Swapping side chains on a minibinder for an archaeal nucleotide pyrophosphohydrolase

The target was a nucleotide pyrophosphohydrolase from a Candidatus Pacearchaeota archaeon, possibly one domain of it: MDEMKIEEAQDKVDDLINHYGGYWEPLSMLARLVEEVGELSRAMNIKHGGKKAKFEGDGRDVEKELSDIIFTILAIANKEGIDLGKEFEEKILLDYEKCKGVYDNDEKKIKCTNEEF
The binder was a 92-residue minibinder, which began as: SEDEELAEEVRREVEVVERTIERYAGDPQFADVIRAARSLLRDVLELQEEIEEEEDPEVIRNNFDDIFVDLELIAVLFKAIEDVLEAELAAN

The site on the target combined two surfaces. Its helices offered a greasy patch (Leu27, Leu30, Ala31, Val34, Val37) beside charged and polar residues (Ser28, Glu35, Glu39, Ser41, Arg42, Asn45). A nearby loop carried Gly50 and several lysines, among them Lys51 and Lys54. The binder met this site with helix 2, helix 3 and the loop before helix 2. Structures and binding effects alike were computed; they are plausible, but nothing here was measured. Each variant was compared with the parent sequence, meaning the best design so far, and its swaps were kept only if it was predicted to bind better.

The first variant combined Ala36 to Leu and Glu46 to Asp, both on binder helix 2, with Leu77 to Tyr on helix 3. It was scored against the parent sequence, and its predicted binding was judged far worse, so the parent stayed. Ala36 had packed on target Ala31 and Glu35, Leu77 on target Ala31 and Val34, and Glu46 had paired with target Lys54. The new side chains could not be placed reliably. Two of them were bulkier than the old, which may have crowded the greasy patch, but the three swaps cannot be separated.

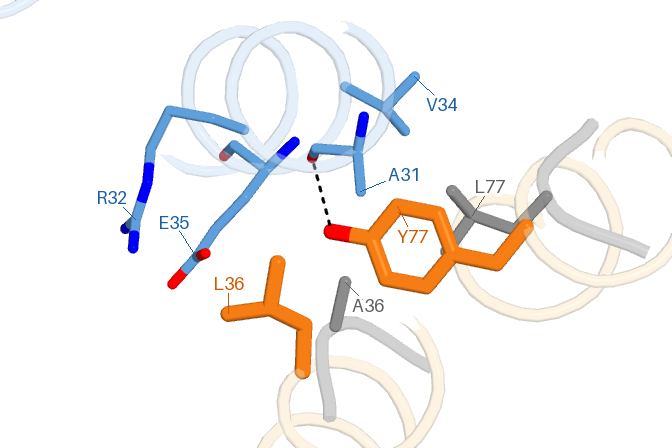
Close-up of Leu77 to Tyr and Ala36 to Leu, with the old side chains gray, the new ones orange and target residues Ala31, Arg32, Val34 and Glu35 blue. These views use one predicted model apiece and draw its polar contacts as dashes; some don't hold up in repeat predictions, and the text doesn't count them.

Next came Glu46 to Met on helix 2, with Val59 to Asn and Asp70 to Ser on helix 3. For this variant, predicted binding to the target was about steady, and the parent sequence was retained. Glu46 gave up its salt bridge to target Lys54, and Met46 found no lasting partner. Val59 had only grazed target Gly50, and position 70 had no steady contact before or after. The lost charge pair perhaps contributed little on its own, although another swap could have masked a cost.

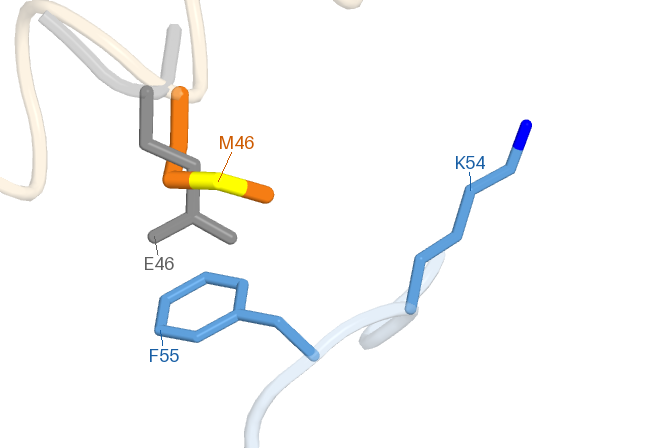
Close-up of Glu46 to Met, with target residues Lys54 and Phe55.

The next variant joined Phe30 to Leu, in the loop before helix 2, to Ala80 to Ser and Val84 to Leu on helix 3. Together these presumably made the binder inferior to the parent sequence, which was kept. Phe30 had packed on target Leu27, while Ala80 and Val84 lay at the fringe of the same greasy area. The new contacts were too uncertain to read. Losing an aromatic ring and adding a polar serine may both have weakened the greasy contact, with no way to divide the blame.

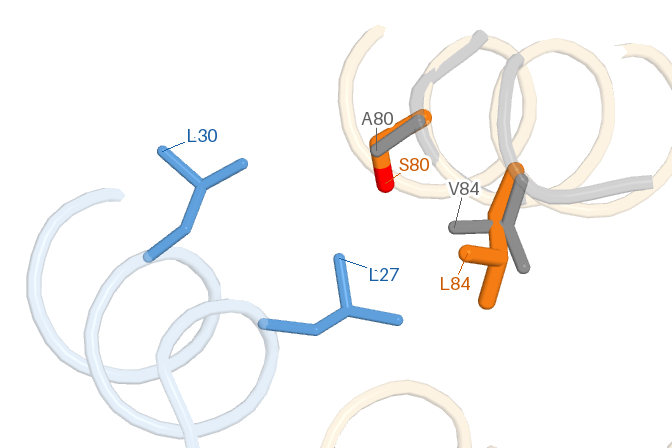
Close-up of Ala80 to Ser and Val84 to Leu, with target residues Leu27 and Leu30.

Three helix 2 swaps followed: Arg35 to Asn, Ala36 to Asn and Glu46 to Tyr. If they went ahead, the parent sequence would be by far the better predicted binder, so they were dropped. Binder Arg35 had paired with target Glu35, Ala36 had packed on target Ala31 and Glu35, and Glu46 had paired with target Lys54. The replacements removed both charges and put a polar group beside the greasy patch, a likely reason for the loss, though their own contacts were unclear.

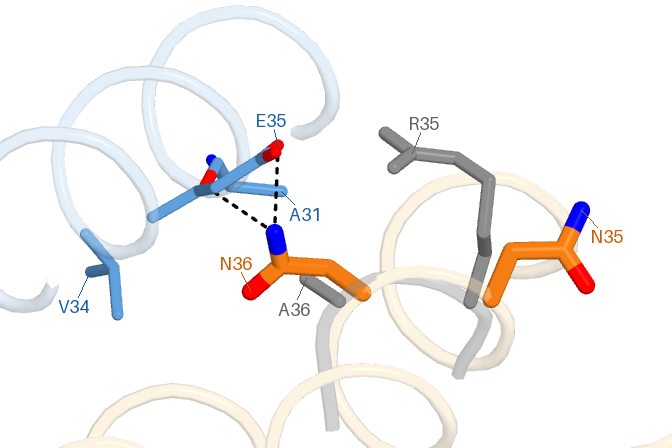
Close-up of Ala36 to Asn and Arg35 to Asn, with target residues Ala31, Val34 and Glu35.

Leu47 to His, on helix 2, was tried alone. It was likely close to neutral, relative to the parent sequence, for predicted binding, and it was not carried forward. Leu47 had only brushed target Lys51, whereas His47 packed on that lysine and hydrogen-bonded to it. Binder Glu50 also gained packing on target Lys54. The contacts do not explain why these gains brought no predicted benefit.

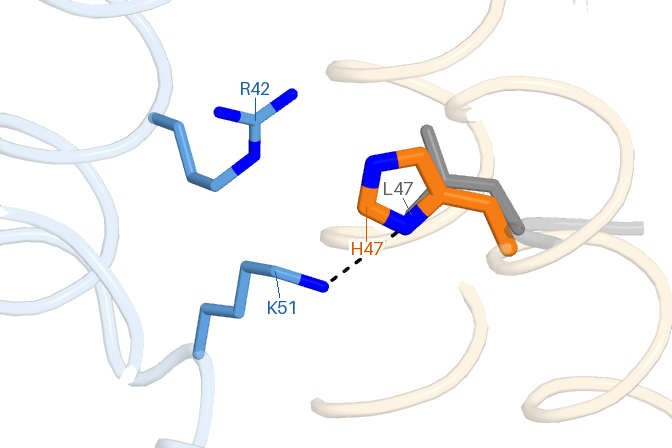
Close-up of Leu47 to His, with target residues Arg42 and Lys51.

Position 47 was then changed to Thr, together with Asp66 to Ile and Leu77 to Gln on helix 3. Scored against the parent sequence, this variant was judged a worse predicted binder, and the parent stayed. Asp66 had hydrogen-bonded to target Asn45 and packed on it, and Leu77 had sat on target Ala31 and Val34. The swaps put a greasy residue where a polar one had been and a polar one where a greasy one had been. That mismatch probably hurt, though the new placements were not dependable.

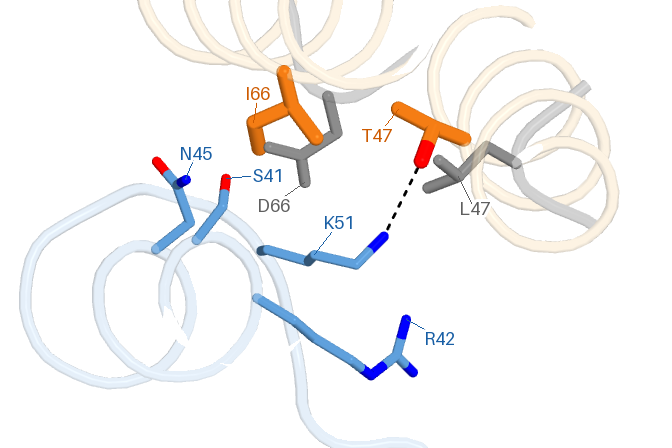
Close-up of Asp66 to Ile and Leu47 to Thr, with target residues Ser41, Arg42, Asn45 and Lys51.

Another variant paired Leu47 to Tyr with Asp66 to His and Leu73 to Ile, the last two on helix 3. For this set, predicted binding to the target was lower, and the parent sequence held its place. Asp66 had again been the partner of target Asn45, and Leu73 had packed on target Val34 and Val37. Replacing Asp66 removed a negative charge near target Arg42, which may have mattered, but the model left all three new side chains unsettled.

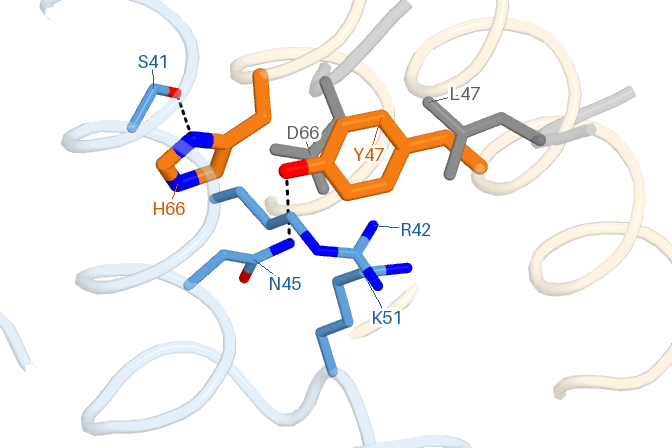
Close-up of Asp66 to His and Leu47 to Tyr, with target residues Ser41, Arg42, Asn45 and Lys51.

Leu40 to Met, Asp43 to Glu and Glu50 to Lys, all on helix 2, came next. They presumably left the binder about on par with the parent sequence, which was retained. Met40 touched target Val34 as lightly as Leu40 had. Glu43 kept the salt bridge to target Arg42 and packed on it too. Lys50, however, lost the pairing with target Lys54, as expected between two positive charges. Gains and losses may have offset one another.

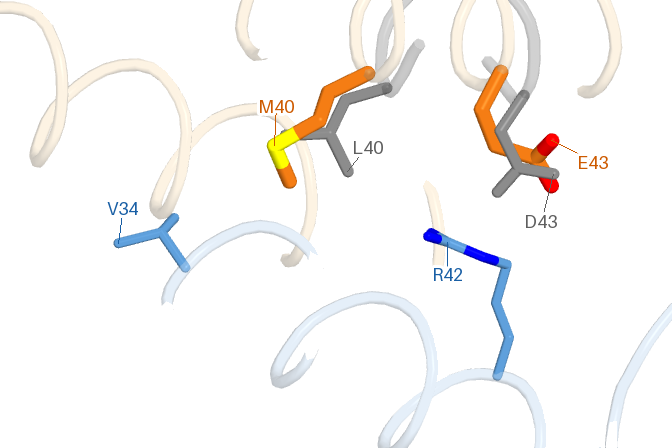
Close-up of Asp43 to Glu and Leu40 to Met, with target residues Val34 and Arg42.

Asp43 to Phe was then tested by itself. With this swap in place, the parent sequence would be outperformed as a predicted binder of the target, so Phe43 was carried forward. The salt bridge between Asp43 and target Arg42 disappeared, and Phe43 packed on target Glu39 and Arg42 instead. Binder Ser39 and Leu47 gained packing on target Glu35 and Lys51, while binder Arg35 and Glu46 lost their salt bridges. A broad aromatic ring can lie against the long side chains of both neighbors, which may have outweighed the lost charge pairs.

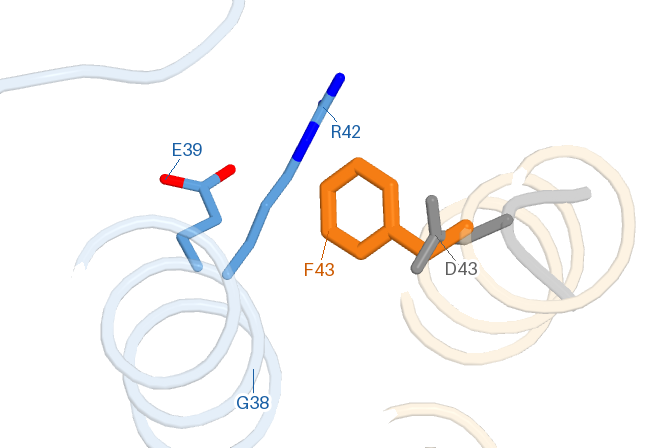
Close-up of Asp43 to Phe, with target residues Gly38, Glu39 and Arg42.

On that new parent, Val44 to Ile on helix 2 was combined with Asp66 to Glu and Val69 to Ile on helix 3. The trio was likely highly beneficial, relative to the parent sequence, for predicted binding, and all three swaps were kept. The longer Glu66 still hydrogen-bonded to target Asn45 and now packed on target Arg42, though its hydrogen bond to target Ser41 was lost. Binder Asn63 gained a hydrogen bond to target Lys51. Position 44 had no steady target contact, and position 69 only skimmed Ser41. The extra reach of Glu66 is a reasonable explanation, not an isolated one.

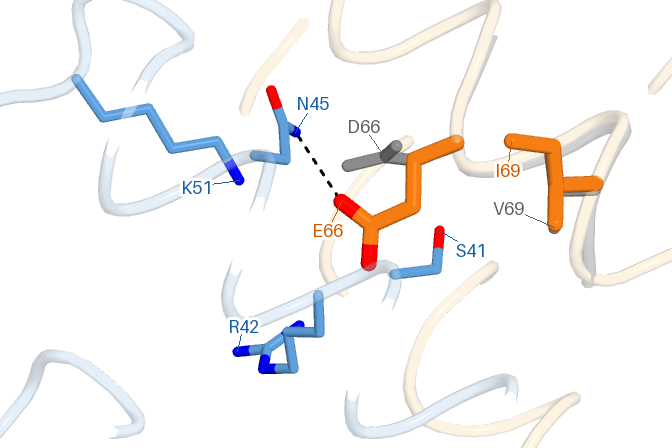
Close-up of Asp66 to Glu and Val69 to Ile, with target residues Ser41, Arg42, Asn45 and Lys51.

Phe43 to Gln and Leu47 to Ile on helix 2 were joined by Val59 to Leu on helix 3. This variant was scored against the parent sequence and judged worse in predicted binding, so Phe43, Leu47 and Val59 remained. Gln43 hydrogen-bonded to the backbone of target Gly38 and still packed on Arg42, but it lost the packing on Gly38 and Glu39. Ile47 and Leu59 changed little locally. Elsewhere, binder Asn62 and Asn63 lost contacts with target Gly49 and Asn45. Giving up the aromatic surface at 43 may be part of the cost.

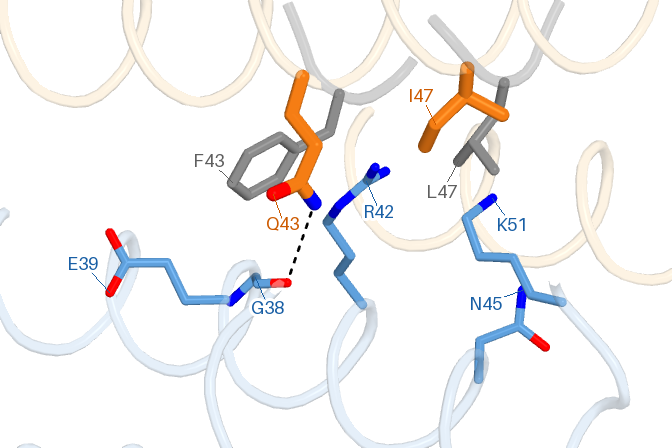
Close-up of Phe43 to Gln and Leu47 to Ile, with target residues Gly38, Glu39, Arg42, Asn45 and Lys51.

The following variant carried Arg35 to Met and Leu47 to Pro on helix 2, plus Ala80 to Val on helix 3. Predicted binding to the target was far lower, and the parent sequence stayed. Val80 did gain packing on target Leu27, but binder Val33 lost its own packing there, and binder Glu50 and Asn63 lost their contacts with target Lys51. Proline tends to disrupt helices, so Pro47 is a plausible culprit, though not a proven one.

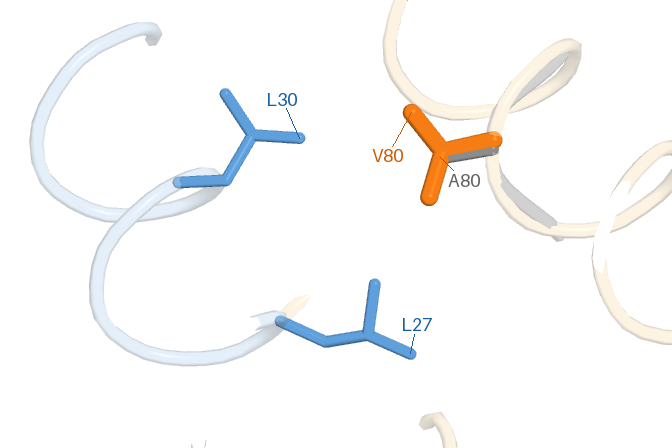
Close-up of Ala80 to Val, with target residues Leu27 and Leu30.

Glu15 to Ala on helix 1, Glu50 to Asp on helix 2 and Ile67 to Ala on helix 3 were tried together. They presumably made the binder superior to the parent sequence in predicted binding, and all three were carried forward. Positions 15 and 67 had no steady target contact before or after. Asp50 paired with target Lys51 and Lys54, where Glu50 had paired with Lys51 alone. Binder Glu46 also gained contacts with both lysines. More opposite-charge pairing may account for the gain, but the swaps were not tested separately.

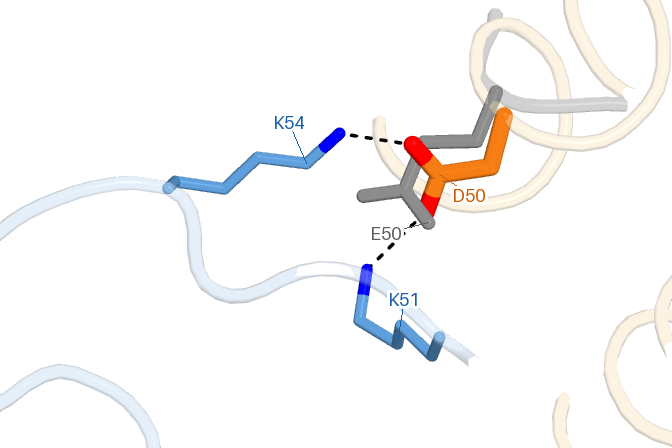
Close-up of Glu50 to Asp, with target residues Lys51 and Lys54.

Leu77 to Trp, on helix 3, was a single swap. If it went ahead, the parent sequence would be by far the better predicted binder, so Leu77 stayed. Trp77 kept the packing on target Ala31 and Val34 and added Glu35, while binder Ser39 lost its packing on Glu35. The contact list alone does not explain so large a drop; the much larger side chain may simply fit poorly.

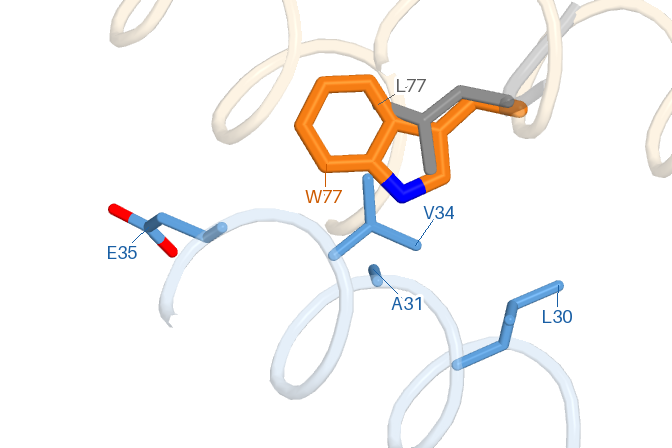
Close-up of Leu77 to Trp, with target residues Leu30, Ala31, Val34 and Glu35.

Phe43 to Asp and Asp50 to Glu, on helix 2, returned two positions to their starting residues, alongside Asp70 to Glu on helix 3. The set was likely detrimental, relative to the parent sequence, to predicted binding, and was not kept. Asp43 lost the packing of Phe43 and sat close to target Glu39, a pairing of like charges that probably repels. Glu50 kept target Lys51 but lost Lys54. Glu70 merely grazed target Gly38, Ser41 and Arg42.

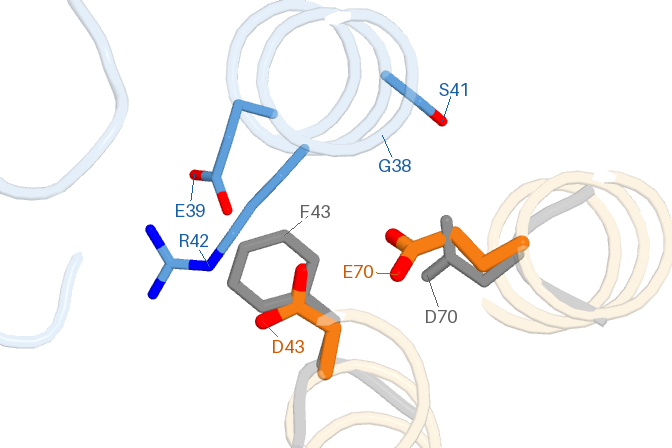
Close-up of Phe43 to Asp and Asp70 to Glu, with target residues Gly38, Glu39, Ser41 and Arg42.

Three helix 3 swaps came next: Asn62 to Asp, Asp70 to Ala and Leu73 to Gly. Scored against the parent sequence, the variant was judged far worse in predicted binding, and the parent was retained. Asn62 had hydrogen-bonded to the backbone of target Gly49, and Leu73 had packed on target Val34 and Val37. Gly73 has no side chain to cover those valines, a likely contributor, but the new contacts were poorly resolved and the swaps came together.

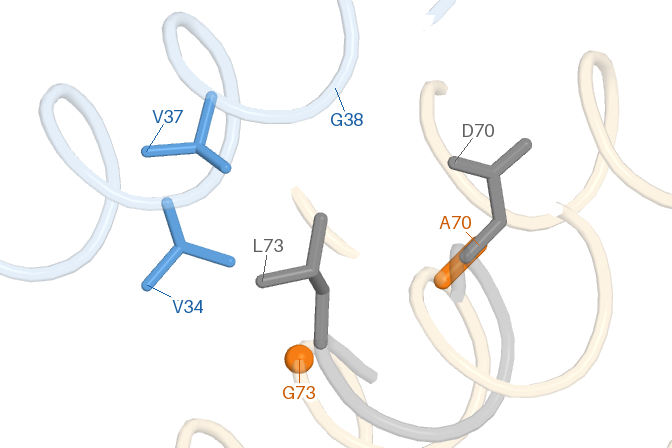
Close-up of Leu73 to Gly and Asp70 to Ala, with target residues Val34, Val37 and Gly38.

The last variant held Asp32 to Gly and Phe43 to Gln on helix 2, with Val59 to Ala on helix 3. Predicted binding to the target was far lower, and the parent sequence was left unchanged. Asp32 had hydrogen-bonded to target Ser28, and Gly32, lacking a side chain, kept only faint contact. Gln43 again exchanged packing on target Gly38 and Glu39 for a hydrogen bond to the Gly38 backbone. Ala59 still packed on target Gly50. The losses at 32 and 43 may both have counted.

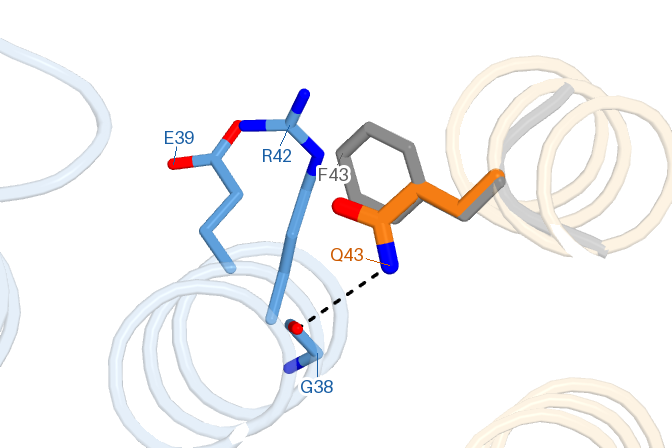
Close-up of Phe43 to Gln, with target residues Gly38, Glu39 and Arg42.

The best design by prediction was therefore the parent sequence left standing, with Glu15 to Ala, Asp43 to Phe, Val44 to Ile, Glu50 to Asp, Asp66 to Glu, Ile67 to Ala and Val69 to Ile. It was predicted to bind far better than the starting design: SEDEELAEEVRREVAVVERTIERYAGDPQFADVIRAARSLLRFILELQEDIEEEEDPEVIRNNFDEAFIDLELIAVLFKAIEDVLEAELAAN

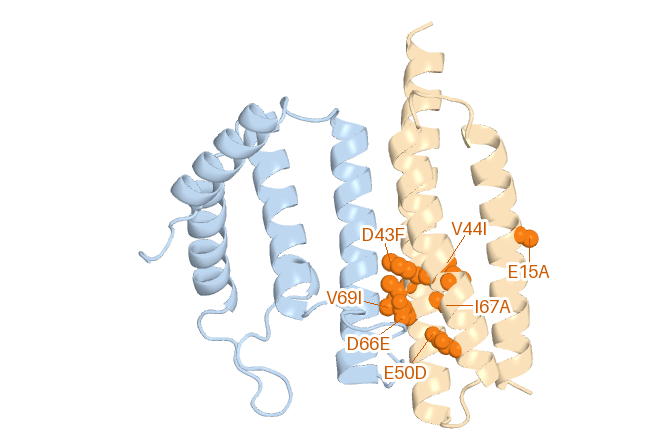
The whole final complex, with the target pale blue, the binder pale orange and the side chains that differ from the start shown as orange spheres.

What does this target want from a binder? The predictions favor greasy side chains of the right size over the patch from Leu27 to Val37: Phe30, Val33, Ala36, Leu73 and Leu77 on the binder. Trp77 was far worse on its own, and every other change at 30, 36, 73 or 77 belonged to a losing set. Position 43 favors an aromatic ring against target Glu39 and Arg42; Phe beat Asp directly, and the later sets with Gln or Asp there all fell behind.

Around target Arg42, Asn45 and the lysine loop, the predictions favor acidic and polar side chains: Glu46, Asp50, Asn62, Asn63 and Glu66. The support is uneven. Asp50 and Glu66 arrived in winning sets, but sets that lost the charge at 46 or reversed it at 50 were sometimes roughly neutral. Asp32 suits target Ser28, though its loss was tested only in company. Things to avoid are oversized rings at 77, acidic groups beside target Glu39 once the neighboring contacts have shifted, and, more tentatively, proline within helix 2.